# A minibinder against the BRCT domain of Leuconostoc citreum DNA ligase

A lysine projects from a helix of the target, the BRCT domain of DNA ligase from Leuconostoc citreum, placing a positive charge about one turn from a small hydrophobic patch of alanine and leucine. We follow a 72-residue helical minibinder as it is mutated against this site. Every effect on binding described here is a prediction, and structures and outcomes alike are computed rather than measured.

Target sequence: DETSFFYGKKIVLTGKLEKGSRTEATKWLQDHGAQVTGSVSAKTDLLIAGEDAGSKLDKANALGVTVWDEQAFIEAQAKEGTDK

Starting binder: SPEREASKAAVDRIIDRFLAVAADPSLSAAEADRILDELARTLRGIVERDPSFRPQEENLLRLKREVMRARQ

Predicted complex (target, then binder):
Amino acid sequence: DETSFFYGKKIVLTGKLEKGSRTEATKWLQDHGAQVTGSVSAKTDLLIAGEDAGSKLDKANALGVTVWDEQAFIEAQAKEGTDK
Amino acid sequence: SPEREASKAAVDRIIDRFLAVAADPSLSAAEADRILDELARTLRGIVERDPSFRPQEENLLRLKREVMRARQ
Repeated sequence: DETSFFYGKKIVLTGKLEKGSRTEATKWLQDHGAQVTGSVSAKTDLLIAGEDAGSKLDKANALGVTVWDEQAFIEAQAKEGTDK
Repeated sequence: SPEREASKAAVDRIIDRFLAVAADPSLSAAEADRILDELARTLRGIVERDPSFRPQEENLLRLKREVMRARQ
């Protein structure tokens, strides 16, 4: 959906999610038009960081990439649709 | 633009090297300080040509202070 906040975004998902799975989160993001990648770079629009995000979080902070925790992601999903 | 993409790539490499130096326990505090300063100066050159990268410079300078404090 081209109107989604996530449409066209380059997103990194890392760390351990408590409420959901990384596989389900990845599919959801891709279904909403996001490009989910494994590396943080200056081109990254958003890092969604679970527990123990490690070096990817460090790089995101140094680059000034927007960082969400799992709860912020869940809340954003809820705004995008009735299922989540 | 090609110029901005090249700058993003350069900033990305500077940050990768910065983080690697910050995490390297084999470097003395003096060695780490010198290398991180060189990286910060390189980034400053990029910022002078494109000020939109100033937040990255500010983030790295803050990180350098934290690294040097931890190595005391």

The lysine is target K59, and the patch is A62 and L63. Beside them, a target loop presents S41, A42 and K43. On the binder's first helix, D12 and D16 form salt bridges with K59, E5 and K8 face the loop, and I15 and L19 lie against the target helix. On its third helix, Q56 and N59 hydrogen-bond to the target backbone. Each step is compared with the working design, the best one so far.

## The first helix opposite target K59

Step 1 combines K8R and D12T, and predicted affinity is far lower. In the starting design, binder K8 rests on target A42, while D12 sits against S41 and pairs with K59. The variant cannot be placed reliably, so there are no new contacts to read. Arginine keeps the charge of lysine, whereas threonine gives up that of aspartate, which makes D12T the likelier cause, though neither is tested alone.

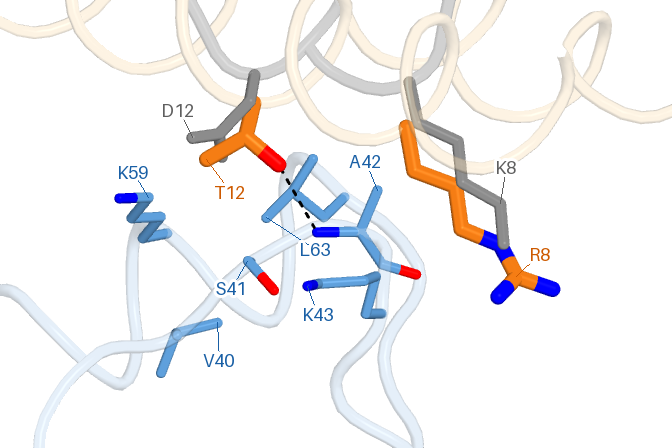
Binder mutations K8R and D12T near target S41, A42, K43 and K59, with old side chains in gray, new ones in orange and target residues in blue. These views use one predicted model apiece and draw its polar contacts as dashes; some don't hold up in repeat predictions, and the text doesn't count them.

With D12P, D16W and L60Y, step 2 scores far below the starting design. The aspartates that paired with target K59 are gone, and L60 on the third helix, which only grazed target A62, becomes bulkier. No dependable binding mode emerges. Lost charge pairing is a plausible reason, and proline may also disturb the first helix, since it lacks a backbone amide hydrogen.

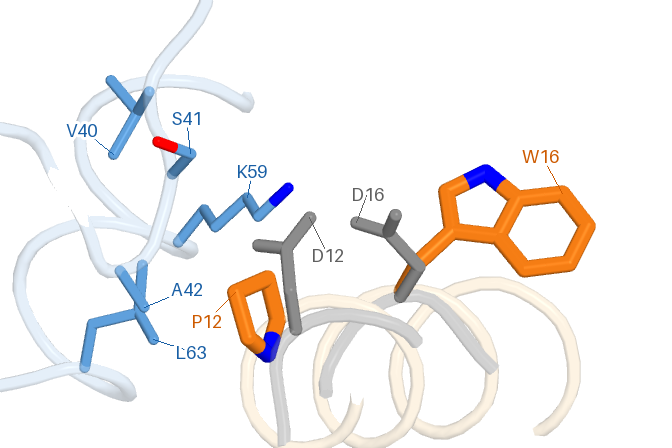
D12P and D16W near target S41, A42 and K59, with the variant superposed on the earlier design's pose.

Step 3 introduces D12N, I15A and R71A, giving a much poorer predicted binder. Asparagine has nearly the shape of aspartate but cannot form a salt bridge with target K59. Alanine trims the side chain that covered target A62 and L63, while R71, near the end of the third helix, had no lasting contact to lose. The modelled complex is too uncertain to divide the blame.

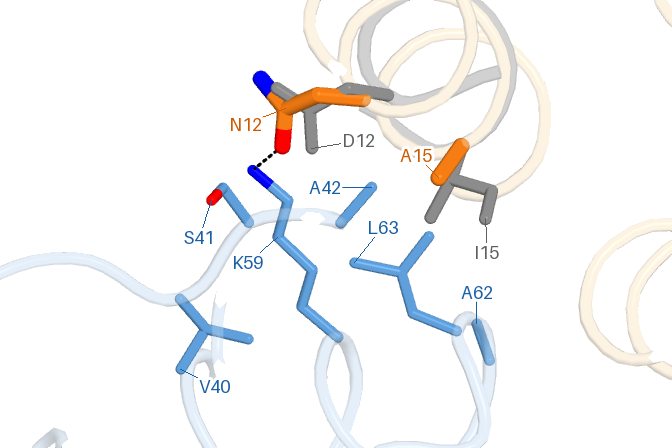
D12N and I15A beside target S41, K59, A62 and L63.

## The third helix along the target backbone

D12M and Q56V, in step 4, are predicted to weaken binding greatly. Methionine offers target K59 no counter-charge, and the valine side chain cannot reproduce the hydrogen bond from binder Q56 to the backbone of target L63. The variant has no trustworthy placement. Every variant so far has lost D12, which suggests that it matters, although other mutations have always come with it.

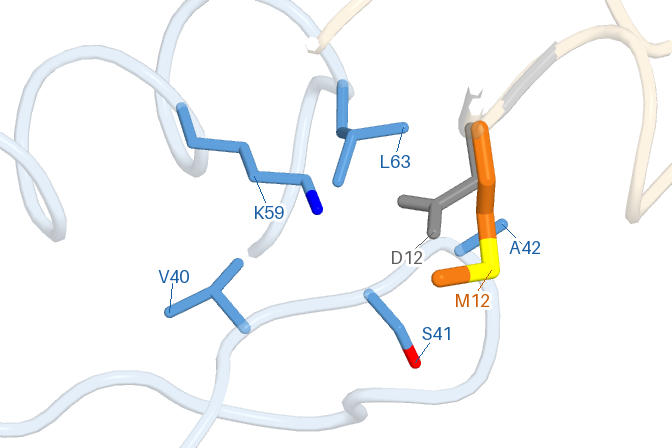
D12M near target S41, A42 and K59, with the variant overlaid on the earlier design's pose.

Step 5 pairs L19A with N59F and is predicted to bind far more weakly. Binder L19 lay across target D58 and K59, and binder N59 touched A62 and hydrogen-bonded to the backbone of N61 and A62. Alanine shortens the first side chain, and phenylalanine replaces the amide of the second with a large ring. Either could be costly, and no reliable structure is available to distinguish them.

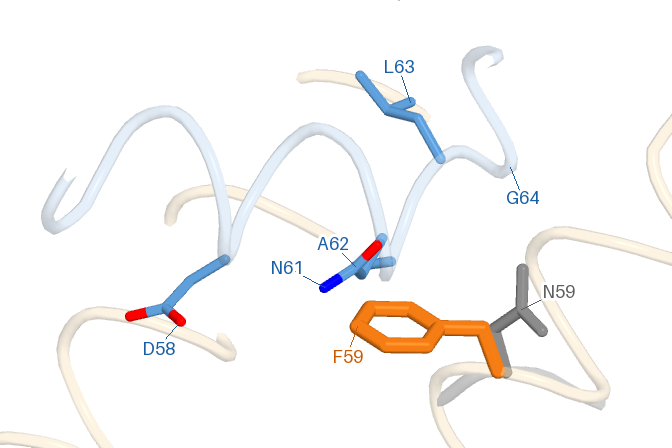
Binder N59F beside target N61, A62 and L63, with the variant placed on the earlier design's pose.

At the same positions, step 6 tries L19E and N59L, and predicted affinity is again much lower. Leucine cannot make the side-chain hydrogen bonds of asparagine, and glutamate brings a negative charge to a position next to target D58. Repulsion there is only a guess, since this variant also lacks a convincing position on the target. The starting sequence remains the working design.

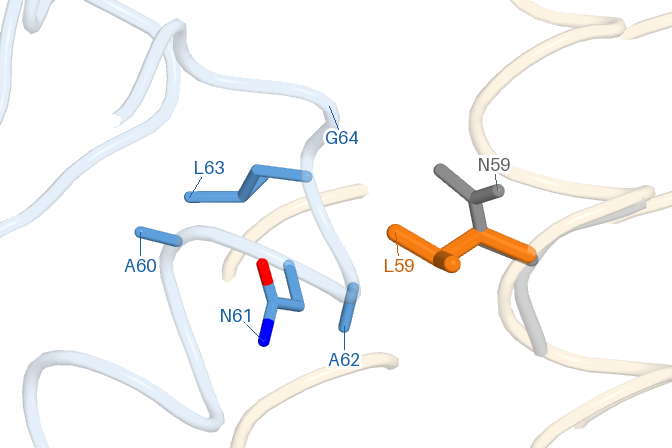
Binder N59L near target N61, A62, L63 and G64, with the variant superposed on the earlier design's pose.

## The target loop and the binder's second helix

Step 7 makes the single mutation K8Y, which is predicted to strengthen binding and enters the working design. Where the lysine on the first helix touched target A42, tyrosine lies against both A42 and K43. The ring probably gives the loop a broader surface, and it removes a positive charge near K43. The third helix adjusts too: binder L63 now meets target A62, while binder N59 loses its backbone hydrogen bonds and its contact with A62. Those particular interactions therefore seem dispensable.

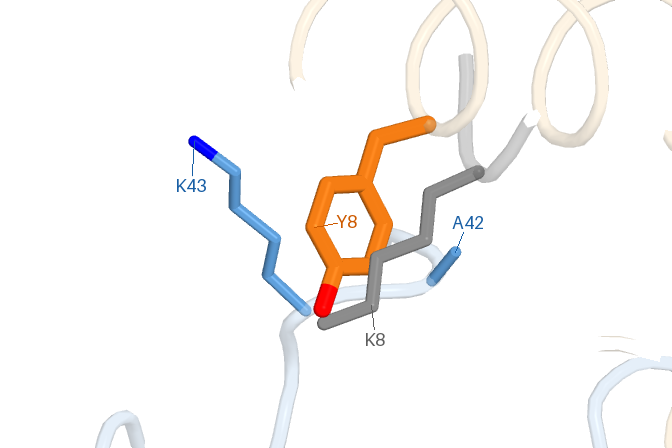
K8Y alongside target A42 and K43.

L43V, on the binder's second helix, is step 8, and it scores below the working design. Neither leucine nor valine makes sustained contact with the target, yet the salt bridge from binder D12 to target K59 disappears. Valine is shorter and less suited to a helix, so it may alter the internal packing that positions the first helix. Leucine stays.

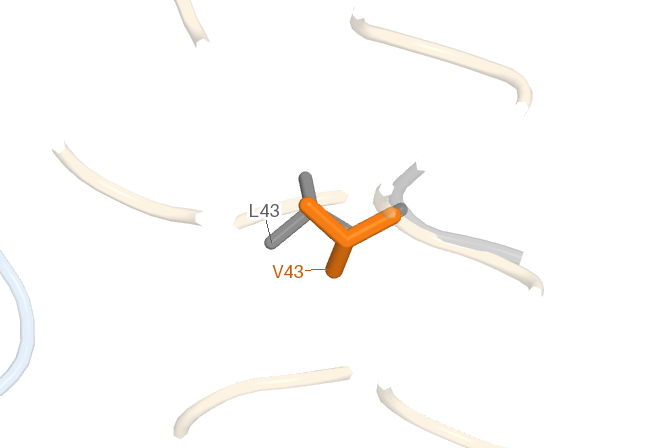
Binder L43V, with no target residue near enough to be drawn.

## Around the target helix, from K59 to L63

In step 9, the binder's third helix takes L63F, and the result is a poorer predicted binder. Phenylalanine rests on target A62 just as leucine did, so the contacts do not explain the difference.

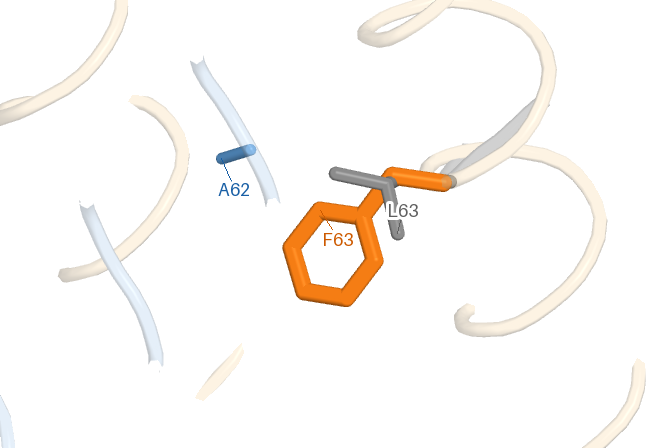
Binder L63F next to target A62.

Step 10 brings F18M, V21I and Q56F together, and predicted affinity is higher. Positions 18 and 21, on the first helix, have no persistent target contact before or after. Binder Q56 had been lying against target L63 without its original hydrogen bond, and phenylalanine keeps that contact while reaching A42. Binder N59 now touches target L63 and hydrogen-bonds to its backbone, and binder R62 bonds to the backbone of N61. A ring spanning these nonpolar side chains is an attractive explanation, but the other mutations may contribute indirectly. All three are carried forward.

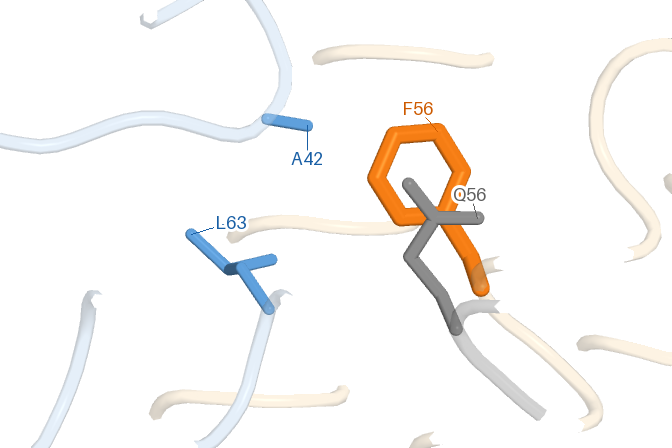
Q56F with target A42 and L63.

D12N, D16L and L19M make up step 11, which is predicted to bind much more weakly. In the working design, D12 and D16 pair with target K59, D12 also touches S41 and hydrogen-bonds to the backbone of A42, and L19 lies on K59 and A62. The variant settles into no credible arrangement. Most likely the lysine needs its acidic partners, though a cost from L19M cannot be excluded.

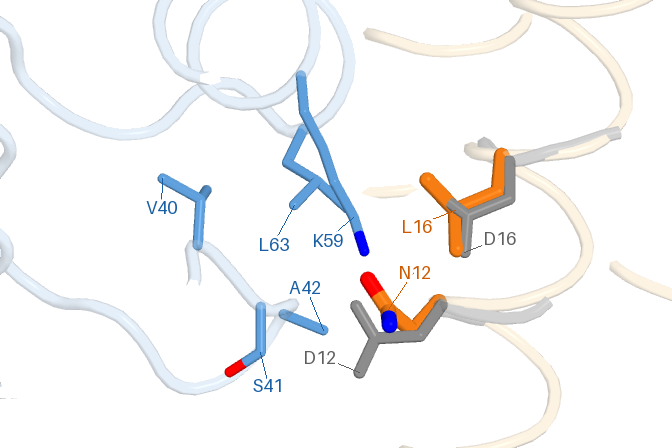
D12N and D16L near target S41, A42 and K59, with the variant overlaid on the earlier design's pose.

Step 12 applies I15A and L63Y to the binder and scores above the working design, which it replaces. Alanine still touches target L63, and tyrosine sits against target A62, which the leucine by now only brushed. Binder L60 gains contact with target A62 and L63, and N59 with G64, while F56 leaves target L63. Perhaps a smaller residue on the first helix lets the third settle differently over the patch, but neither mutation can be credited alone. I15A also appeared in step 3, and its acceptance here, in a different background, casts more suspicion on D12N there.

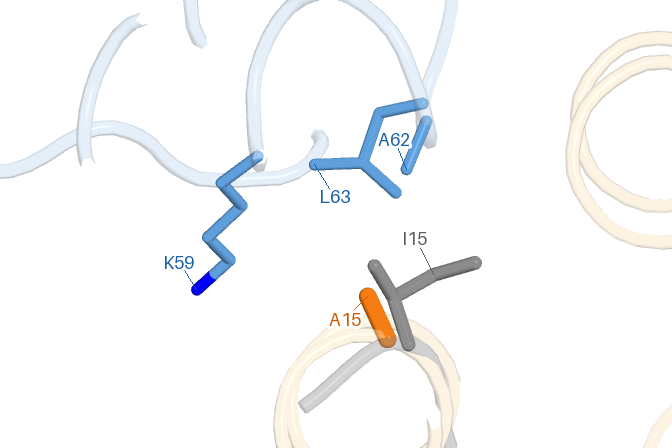
I15A beside target K59, A62 and L63.

Step 13 is D16K alone, and it is predicted to weaken binding severely. The aspartate formed a salt bridge with target K59, whereas the new lysine finds no stable partner on the target. The binder shifts, and D12 loses its hydrogen bond to the backbone of A42. This isolates position 16, and the natural reading is that attraction has become repulsion. It does not tell us what a neutral residue alone would cost.

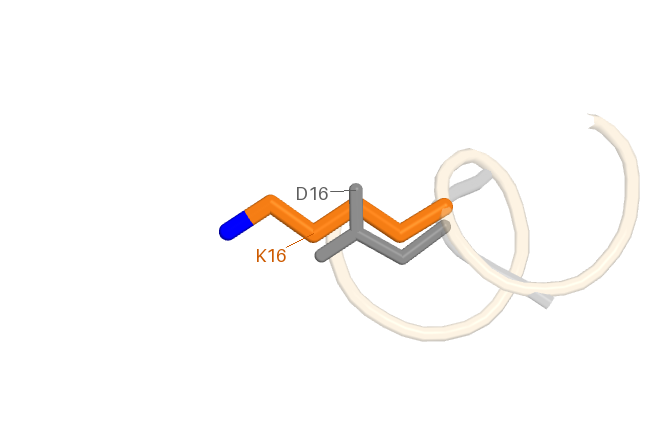
D16K with the old binder superposed on the new pose, where no target residue is near enough to be drawn.

## Binder position 60 and the edges of the site

After L60K and R62F in step 14, predicted affinity is far lower. On the third helix, L60 covered target A62 and L63, and R62 hydrogen-bonded to the backbone of N61. Neither replacement keeps hold of the target. Binder N59 moves its hydrogen bonding from the backbone of target L63 to that of N61 and A62, and L19 picks up A62, evidently without compensating. Lysine is probably a poor match for the nonpolar patch, and phenylalanine has no side-chain donor to offer the backbone.

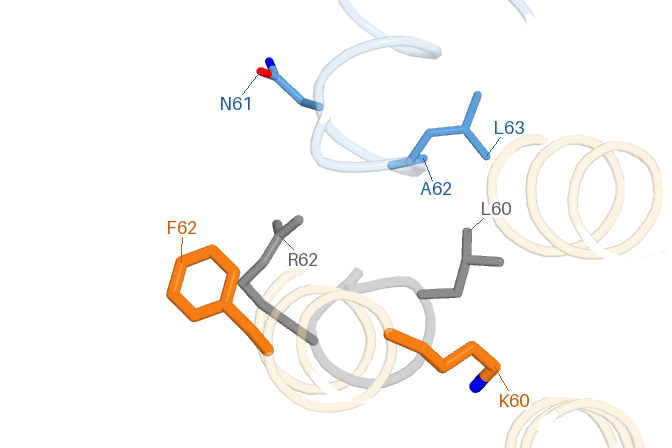
L60K and R62F opposite target N61, A62 and L63.

Step 15, with Y8F and L60F, yields a poorer predicted binder. Phenylalanine at position 8 retains the contacts with target A42 and K43, but at position 60 it loses those with A62 and L63. Binder N59 and L19 rearrange as in the previous step. This points toward L60F and suggests that shape matters there as well as hydrophobicity, although the tyrosine hydroxyl may also count.

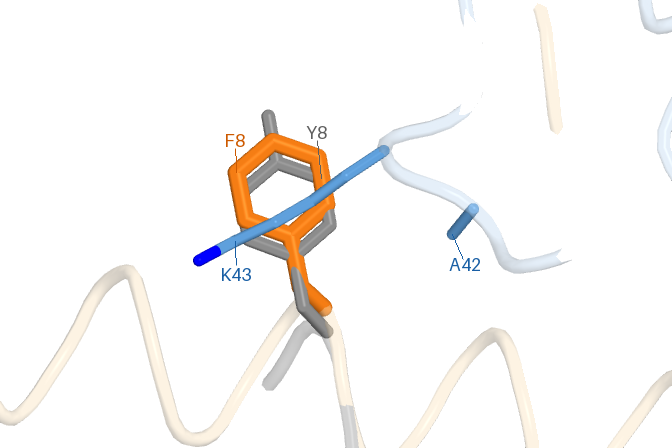
Y8F alongside target A42 and K43.

Step 16 combines E5L, L60V and Y63F, and it scores far below the working design. The salt bridge from binder E5 to target K43 gives way to a glancing leucine contact. Valine at 60 only skims target A62, where leucine covered A62 and L63, while phenylalanine at 63 still rests on A62. Lost charge pairing and thinner packing could both contribute, and their shares cannot be separated.

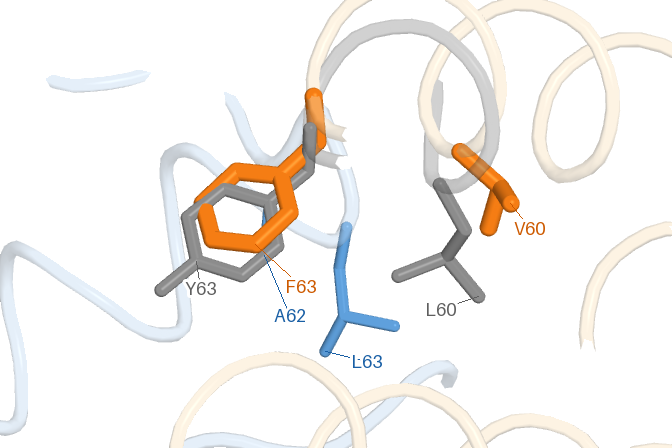
Binder L60V and Y63F near target A62 and L63.

## The interface as a whole

The best design is the one from step 12, carrying K8Y, I15A, F18M, V21I, Q56F and L63Y. It is predicted to bind far more tightly than the starting design, and its interface is modelled with confidence.

Final binder: SPEREASYAAVDRIADRMLAIAADPSLSAAEADRILDELARTLRGIVERDPSFRPFEENLLRYKREVMRARQ

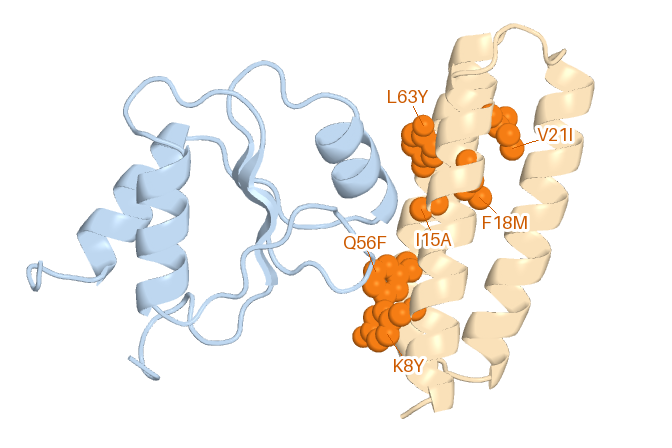
The whole final complex, with the target in pale blue, the binder in pale orange and side chains that differ from the start as orange spheres.

The predictions favor a first helix that answers the target's lysines with acids: aspartates at binder positions 12 and 16 for K59 and, less certainly, glutamate at 5 for K43. They also favor tyrosine at 8 against the target loop, where binder V11 touches A42 as well. Alanine can suffice at 15, and leucine at 19 remains against target D58 and K59.

On the third helix, the favored arrangement has phenylalanine at 56 against target A42, leucine at 60 over A62 and L63, and tyrosine at 63 against A62, with binder N59 and R62 hydrogen-bonding to the target backbone. Most of these preferences come from combined mutations, so they are best read as a set. The predictions argue against reversing the charge at 16, shortening binder L43 to valine or using phenylalanine at 63, and against combinations that remove D12, make position 59 nonpolar or replace L60.